# A nanobody on the last helix and strand of TusD

The most distinctive residue of this site is a phenylalanine in the target's final strand, exposed beside an oily helix and followed by a stretch of backbone that can pair with a binder loop. The target is the sulfurtransferase TusD from an insect endosymbiont, part of a sulfur relay that serves tRNA modification. The binder is a nanobody, changed one round at a time, with each round tested against the current lead. Every structure and every binding outcome described here was computed; nothing was measured.

Target, TusD: MILNYCMMVNSPAYGKQQTKTALQFAKTLLKCNHHINTIFFYQDGVTNANCLHTSASDEINIVLAWCQLAQKFKIKLNICVSASIRRGIINTEQTKLFNIKNTSSGNIQPDFNLVGLGSFAQELFICNRFIQF

Starting nanobody: QVQLQESGGGLVQAGGSLRLSCAASGIDFGRNLSAWYRQTPGKQRERIAIIFPDEVKAYVDSVKGRFTISRDDAKNTMYLQMNSLIPEDTAVYYCNLENNKYFESKEFWGRGTQVTVSS

Predicted structure:
Amino acid sequence: MILNYCMMVNSPAYGKQQTKTALQFAKTLLKCNHHINTIFFYQDGVTNANCLHTSASDEINIVLAWCQLAQKFKIKLNICVSASIRRGIINTEQTKLFNIKNTSSGNIQPDFNLVGLGSFAQELFICNRFIQF
Amino acid sequence: QVQLQESGGGLVQAGGSLRLSCAASGIDFGRNLSAWYRQTPGKQRERIAIIFPDEVKAYVDSVKGRFTISRDDAKNTMYLQMNSLIPEDTAVYYCNLENNKYFESKEFWGRGTQVTVSS
């Protein structure tokens, strides 16, 4: 049976194991030919969209890993707009809108989209499985 | 021990309104994903409304605009306001609380309350 998943990631890109587990879970689902409609990054999870992260040579680049997975399997990578602003995760338009003077561009990896939680909540009526990390 | 208890069901004429309540003990609506489900005989339970801890809400299309989910955190009670009722809304309505966490999945259900809409 092929399942369609919606995932929420609350855990930060680094400092906790939950995000690495979420990435491995997503990879395993896709190897088993299940589908992931959306991965929604919420709360501290929005740090997964920060393109300024630099990994050590013996660490995975979690941000890039999400992007590679989403590009290959056409997965929506969405981050919570309010959680992102609160944590300094912004796009170029927001730097101008909020008059943030020390940067001309934001730090959101282009593969990620700013959305409200409400759009993800509506997807829960069409997904077979919902899980959060 | 976690308990969920629905109330407010009953018989109502088409076009009427009812307000369902679900009181919780042992767990907080304000910290978990919560929902109302309904079930007609011979069918699977259907999720009809959800509410997140930050009060973001969503509805199945068949009830959108007619039903409103809400909660009162001080009373730890979730509500379903049901307006413009039609006979097709006749069902047992269940209160649900579920965190859907990979590392600690928890799910709780109430016993249900019957809503009957007469033509």

Both chains are numbered sequentially, so nanobody positions do not follow an antibody scheme. The phenylalanine is Phe130 of the target. Around it lay the helix residues Leu117, Phe120, Ala121, Leu124 and Phe125, and the strand residues Ile131, Gln132 and Phe133. In the starting model, the binder's CDR2 covered the helix and its CDR3 ran along the strand.

## CDR3 along the final strand

The first round took Tyr102, in the middle of CDR3, to glycine. For binding to the target, Y102G was predicted to be harmful, by a large margin. The tyrosine had rested against the target's Thr21, Phe25, Ile131 and Phe133, while its backbone paired with that of Gln132. The glycine held no steady contact. Losing the whole aromatic side chain probably left the oily pocket unfilled. The starting design remained the current lead.

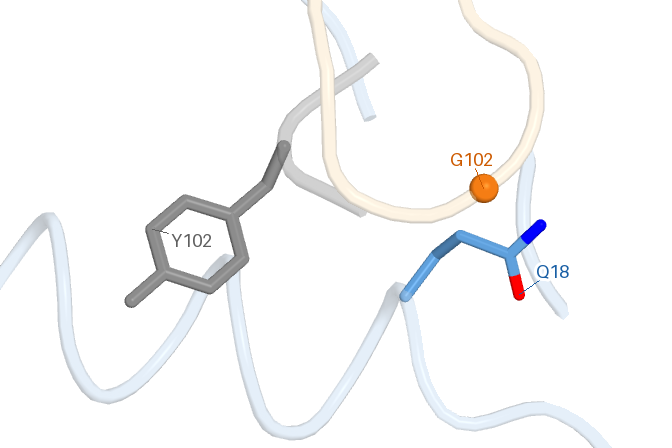
Close-up of Y102G near the target's Gln18, with the old binder laid onto the new pose; old side chain gray, new one orange, target residues blue. Throughout, dashed lines are the polar contacts of just the one model drawn; only those that persist from model to model count as bonds in the text.

The next round changed three CDR3 residues together: N99P/N100D/F103V. Engineered into the current lead, these mutations were predicted to loosen binding to the target severely. Before the change, the backbone of Asn99 hydrogen-bonded to Gln132, Asn100 touched Phe130 and paired backbone to backbone with Gln132, and Phe103 lay on Gln18 and Thr21. The model found no dependable placement for the variant. Proline lacks the backbone hydrogen that other residues can donate, which may have hurt the strand pairing, but the round could not separate the three changes. The lead was unchanged.

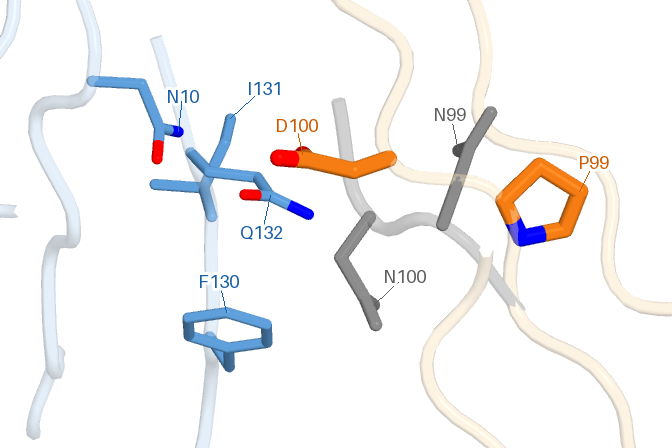
Close-up of N99P and N100D near the target's Asn10, Phe130, Ile131 and Gln132, with the variant laid onto the earlier design's pose.

## CDR2 and CDR3 on either side of Phe130

Attention moved to CDR2, where D54N replaced an acid with its neutral amide. The predicted affinity conferred by D54N trailed that of the current lead by a wide margin. Asp54 had hydrogen-bonded to the target's Tyr42; the variant had no trustworthy pose to compare. The mutation removed a negative charge but kept a polar side chain of similar size, so the contacts alone do not explain so large a drop. The starting design stayed in place.

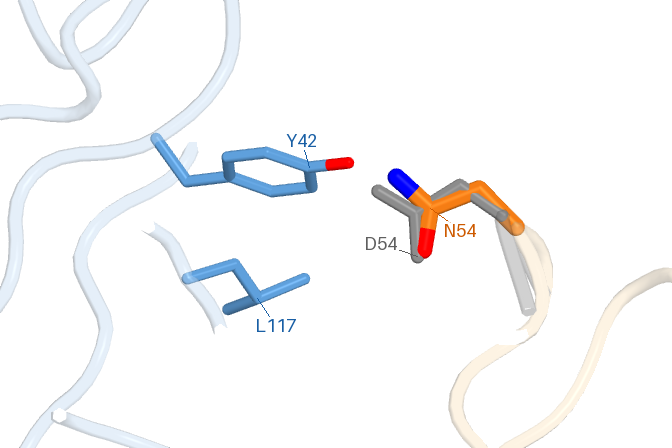
Close-up of D54N near the target's Tyr42 and Leu117, with the variant laid onto the earlier design's pose.

Back in CDR3, Asn100 was changed to serine. Quick pass on N100S: it seemed to hurt predicted binding, and badly. The asparagine had leaned on Phe130 and shared a backbone pairing with Gln132. Serine is shorter, so it may have covered Phe130 less well, though the model gave no clear pose in which to check this. The lead did not change.

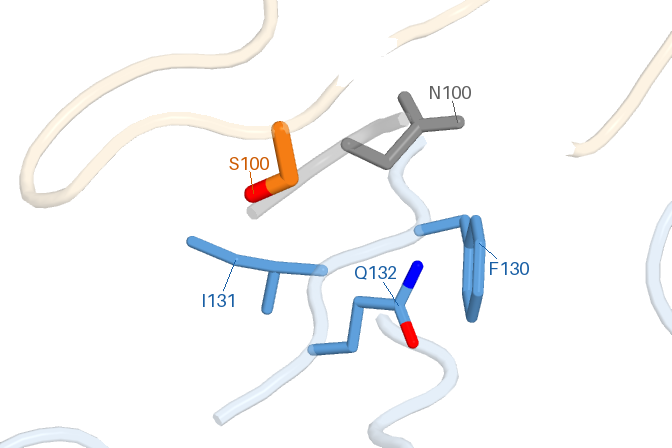
Close-up of N100S near the target's Phe130, Ile131 and Gln132, with the variant laid onto the earlier design's pose.

The following round turned CDR2's Phe52 into isoleucine. For binding to the target, F52I was predicted to be strongly harmful. Phe52 had sat over Leu117, Ala121 and Leu124 on the target's helix. Isoleucine is also hydrophobic, but it is smaller and has no ring, so it probably covered less of this surface. Its own position could not be modelled with confidence. The starting design was kept.

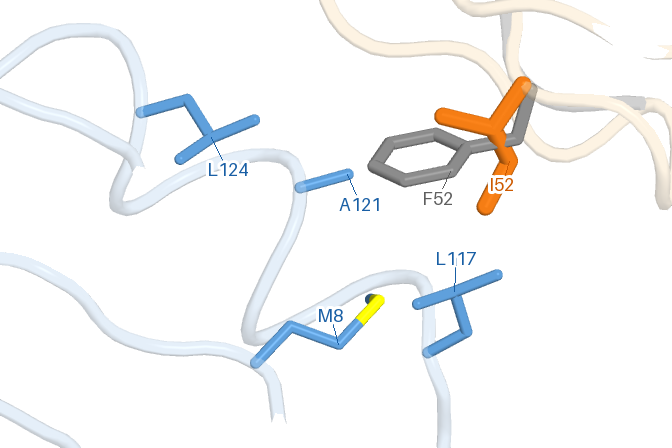
Close-up of F52I near the target's Met8, Leu117, Ala121 and Leu124, with the variant laid onto the earlier design's pose.

Near the end of CDR2, A58I put a larger side chain where a small one had been. Engineered into the current lead, the mutation was predicted to loosen binding to the target greatly. Ala58 had nestled against Ala121, Gln122 and Phe125. The added bulk of isoleucine was probably too much for such a close approach, although the variant's pose was uncertain. The lead again stood.

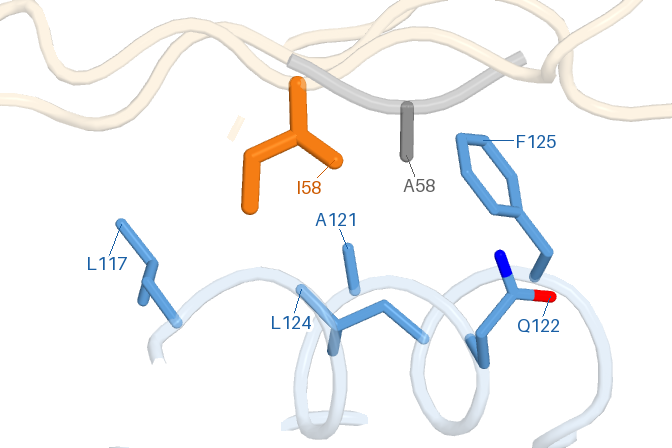
Close-up of A58I near the target's Leu117, Ala121, Gln122, Leu124 and Phe125.

Tyr102 came up a second time, now as glutamate. The predicted affinity conferred by Y102E trailed that of the current lead by a large margin. The tyrosine still had the neighbors described earlier, chiefly Phe25, Ile131 and Phe133 of the target. A negative charge is poorly suited to surroundings that oily, which probably contributed, and no reliable pose emerged. The starting design was still the lead.

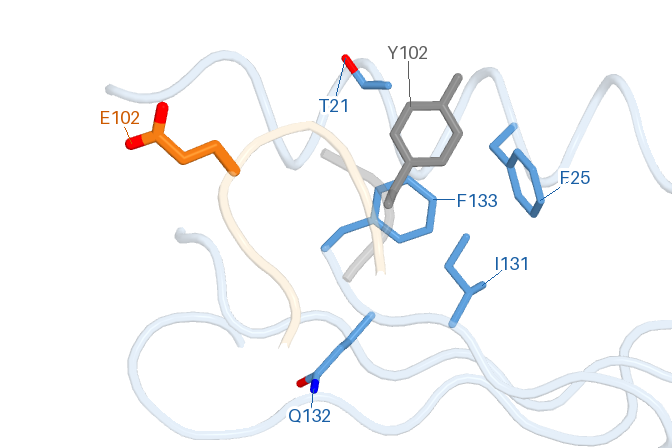
Close-up of Y102E near the target's Thr21, Phe25, Ile131, Gln132 and Phe133, with the variant laid onto the earlier design's pose.

## The CDR2 turn and the end of CDR3

Pro53 sits in the CDR2 turn and had no steady contact with the target. P53H gave it a longer, polar ring. Quick pass on P53H: it seemed to help predicted binding, by a plain margin. His53 settled against Leu117, a contact the proline had not made. Nearby, Phe52 gave up Leu117 and Ala121 for Met8 and Phe130, and the side chain of Arg47 added a hydrogen bond to the backbone of Phe125. The bond between Asp54 and Tyr42 disappeared. The new histidine contact may have helped, along with these shifts. P53H was carried forward as the current lead.

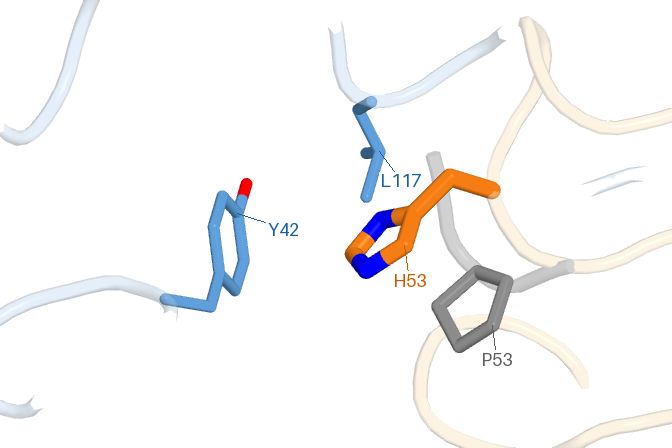
Close-up of P53H near the target's Tyr42 and Leu117, with the old binder laid onto the new pose.

Ser105, toward the end of CDR3, had made only passing contact with Ile131. The next round made it tryptophan. For binding to the target, S105W was predicted to be beneficial, again plainly so. Trp105 lay against Arg129 and Ile131, and Val56 picked up Phe120. In exchange, Tyr102 lost Ile131 and its backbone pairing with Gln132. The large aromatic surface probably made up for those losses. S105W joined P53H in the current lead.

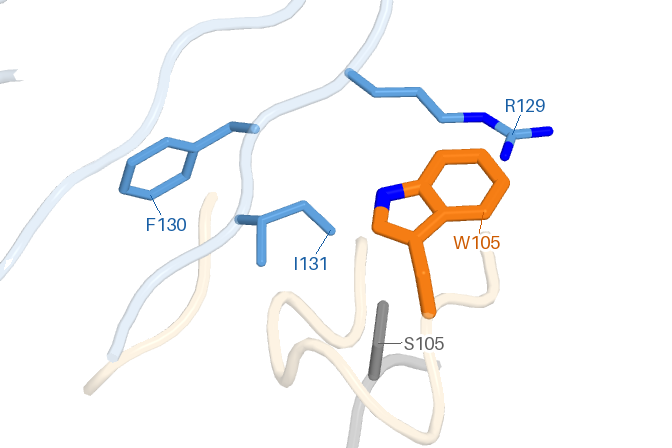
Close-up of S105W near the target's Arg129, Phe130 and Ile131.

Three CDR3 positions then changed at once, as E98F/N100L/W105R. Engineered into the current lead, they were predicted to loosen binding to the target by a large amount. Glu98 had only grazed Phe130. Asn100 had touched Phe130, its side chain had hydrogen-bonded to that residue's backbone, and its own backbone had paired with Gln132. Trp105 had covered Arg129 and Ile131. Placing an arginine near the target's Arg129 would bring like charges together, a possible cost, but the blame cannot be divided among the three and the pose was unclear. The lead stayed as it was.

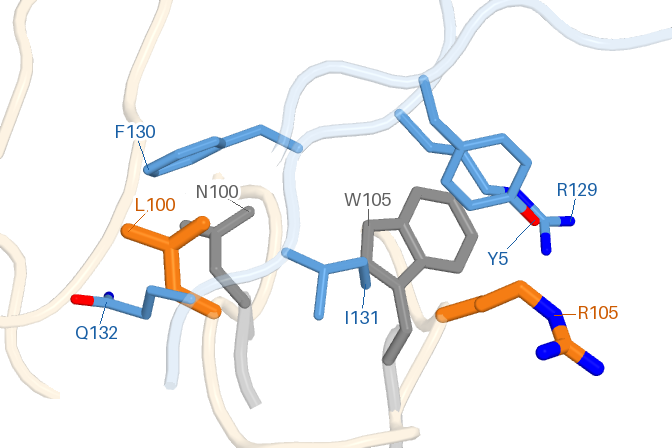
Close-up of N100L and W105R near the target's Tyr5, Arg129, Phe130, Ile131 and Gln132, with the variant laid onto the earlier design's pose.

## CDR1 and CDR2 against the helix

In CDR2, E55I exchanged an acid for a branched hydrophobic side chain. The predicted affinity conferred by E55I roughly equaled that of the current lead. Glu55 had rested on Leu117, and Ile55 did the same. The charge therefore seemed to matter little here. The lead kept its glutamate.

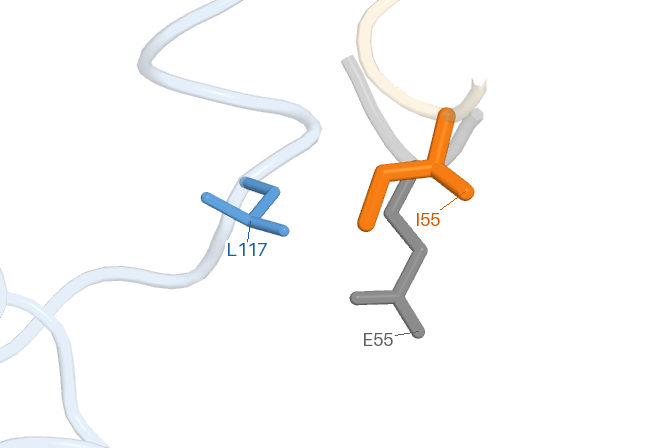
Close-up of E55I near the target's Leu117.

Ile50, at the start of CDR2, faced Leu124 and Phe125. It was changed to leucine, a side chain of equal size but different branching. Quick pass on I50L: it seemed to hurt predicted binding, by a plain margin. Leu50 touched the same two target residues, so the contacts do not account for the loss. Isoleucine stayed in the lead.

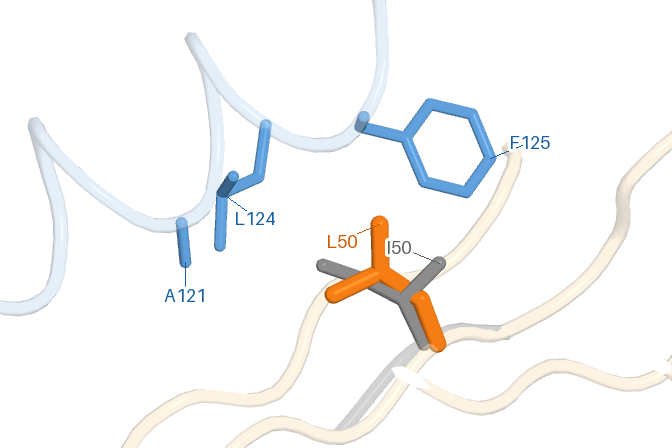
Close-up of I50L near the target's Ala121, Leu124 and Phe125.

The reverse exchange was made in CDR1, where Leu33 met Phe130. For binding to the target, L33I was predicted to be harmful, and heavily so. Ile33 still reached Phe130. Around it, however, the side chain of Arg47 lost its hydrogen bond to the backbone of Leu124, and Val56 lost Leu117. Those losses may be part of the cause, though they hardly seem to explain a drop of this size. The lead was unchanged.

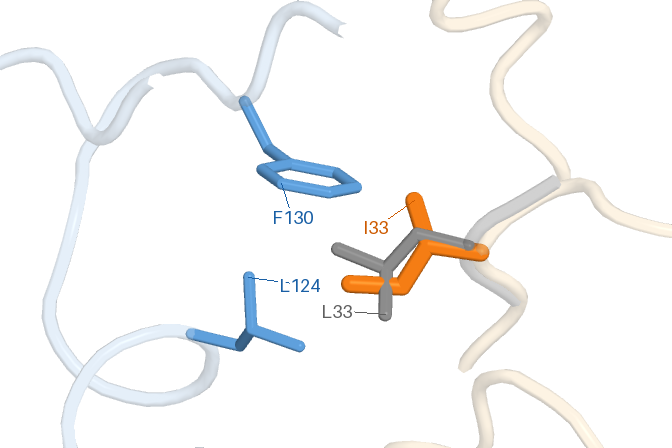
Close-up of L33I near the target's Leu124 and Phe130.

## The CDR3 tip beside Gln132

The next round combined one CDR2 mutation with two in CDR3: D54E/N100G/K101R. Engineered into the current lead, the set was predicted to tighten binding to the target, by a plain margin. Position 54 had no steady contact before or after. Gly100 gave up the side-chain contacts of Asn100 with Phe130 but kept the backbone pairing with Gln132. Arg101 lay on Gln132, which Lys101 had only skimmed. Elsewhere, Leu33 reached Leu124, and the side chains of Arg47 and Glu98 formed hydrogen bonds to the backbones of Cys127 and Phe130; Tyr102 let go of Thr21. Arginine's longer reach may have helped, but no single mutation can be credited. All three entered the current lead.

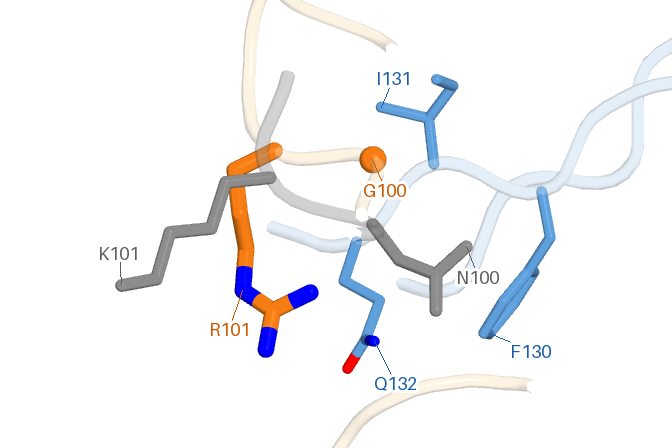
Close-up of N100G and K101R near the target's Phe130, Ile131 and Gln132.

Phe103, next along the loop, had covered Thr21, Gln24 and Phe25. F103G removed its ring. The predicted affinity conferred by F103G was about equal to that of the current lead. The glycine only brushed Phe25, Ile131 and Phe133. On this evidence, the aromatic contacts at 103 added little to modelled binding. Phe103 stayed in the lead.

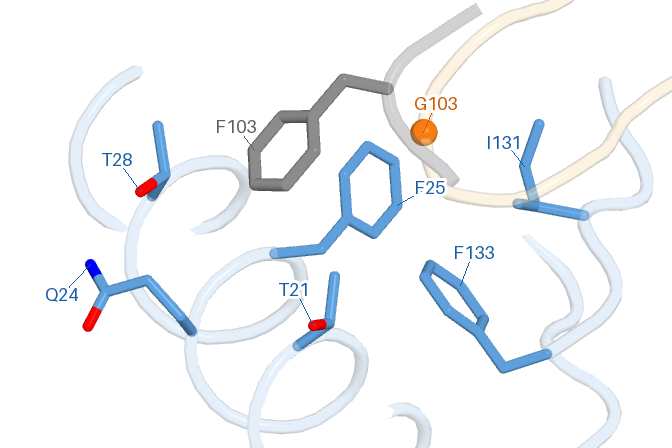
Close-up of F103G near the target's Thr21, Gln24, Phe25, Thr28, Ile131 and Phe133.

Another joint change, I50N/G100I/Y102F, spanned CDR2 and CDR3. Quick pass on I50N/G100I/Y102F: it seemed to hurt predicted binding severely. Asn50 kept Phe125 and gained a side-chain hydrogen bond to the backbone of Leu124. Ile100 touched Ile131 but lost the backbone pairing with Gln132. Phe102 had no steady contact, whereas Tyr102 had met Gln18 and Phe133 and paired with Gln132 through its backbone. Losing both pairings probably mattered, but the three mutations cannot be judged separately. The lead stood.

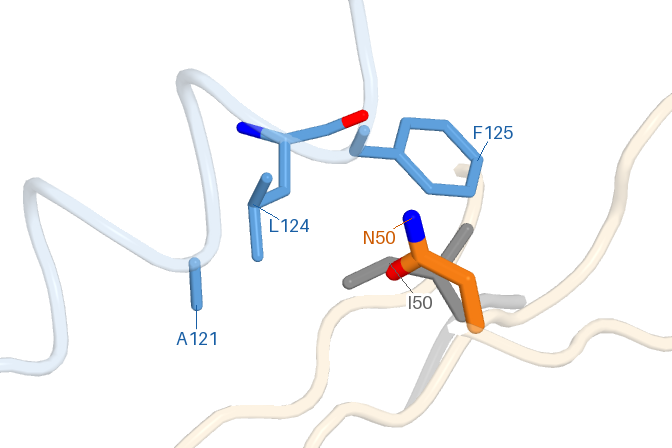
Close-up of I50N near the target's Ala121, Leu124 and Phe125.

The overall best was therefore the lead carrying P53H, S105W and D54E/N100G/K101R, predicted to bind far better than the starting design.

Final nanobody: QVQLQESGGGLVQAGGSLRLSCAASGIDFGRNLSAWYRQTPGKQRERIAIIFHEEVKAYVDSVKGRFTISRDDAKNTMYLQMNSLIPEDTAVYYCNLENGRYFEWKEFWGRGTQVTVSS

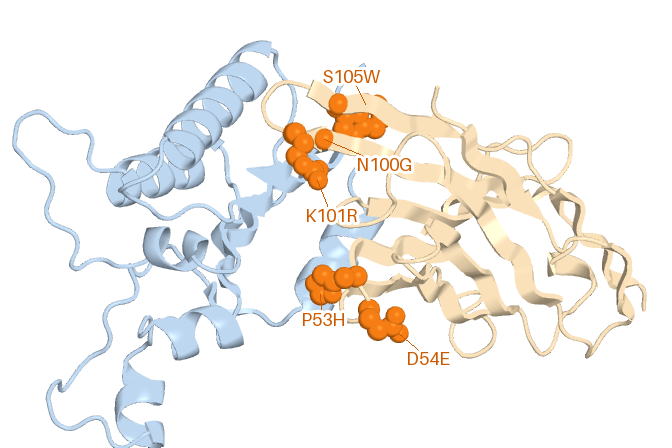
The whole final complex, with the target in pale blue, the binder in pale orange, and the side chains that differ from the start as orange spheres.

## What TusD asks of a binder

The predictions favor a binder that covers the oily helix with CDR2 and follows the final strand with CDR3. On the helix side, they favor phenylalanine at 52, isoleucine over leucine at 50, and a small alanine at 58, where added bulk was costly. Leucine was preferred to isoleucine at 33, facing Phe130. These narrow preferences suggest that shape matters as well as oiliness.

On the strand side, tyrosine at 102 was strongly favored over glycine or glutamate. Phenylalanine failed there only in company, so the value of the hydroxyl remains open. Tryptophan at 105 was favored over serine, beside Arg129 and Ile131; arginine there appeared only within a failed set. Position 100 depended on context: serine was costly in the starting design, while glycine was accepted later as part of an improved set that kept the pairing with Gln132. Arginine at 101 belonged to that same set, so its own share is unknown.

Histidine was favored over proline at 53, where it could reach the target. At 54, asparagine was costly in the starting design and glutamate was accepted within a set, so retaining an acid is the cautious choice, though its contacts do not show why. Positions 55 and 103 looked more forgiving, since a large change at each left predicted binding about the same. The predictions advise most strongly against charge or an empty space at 102, extra bulk at 58, and a smaller side chain without a ring at 52.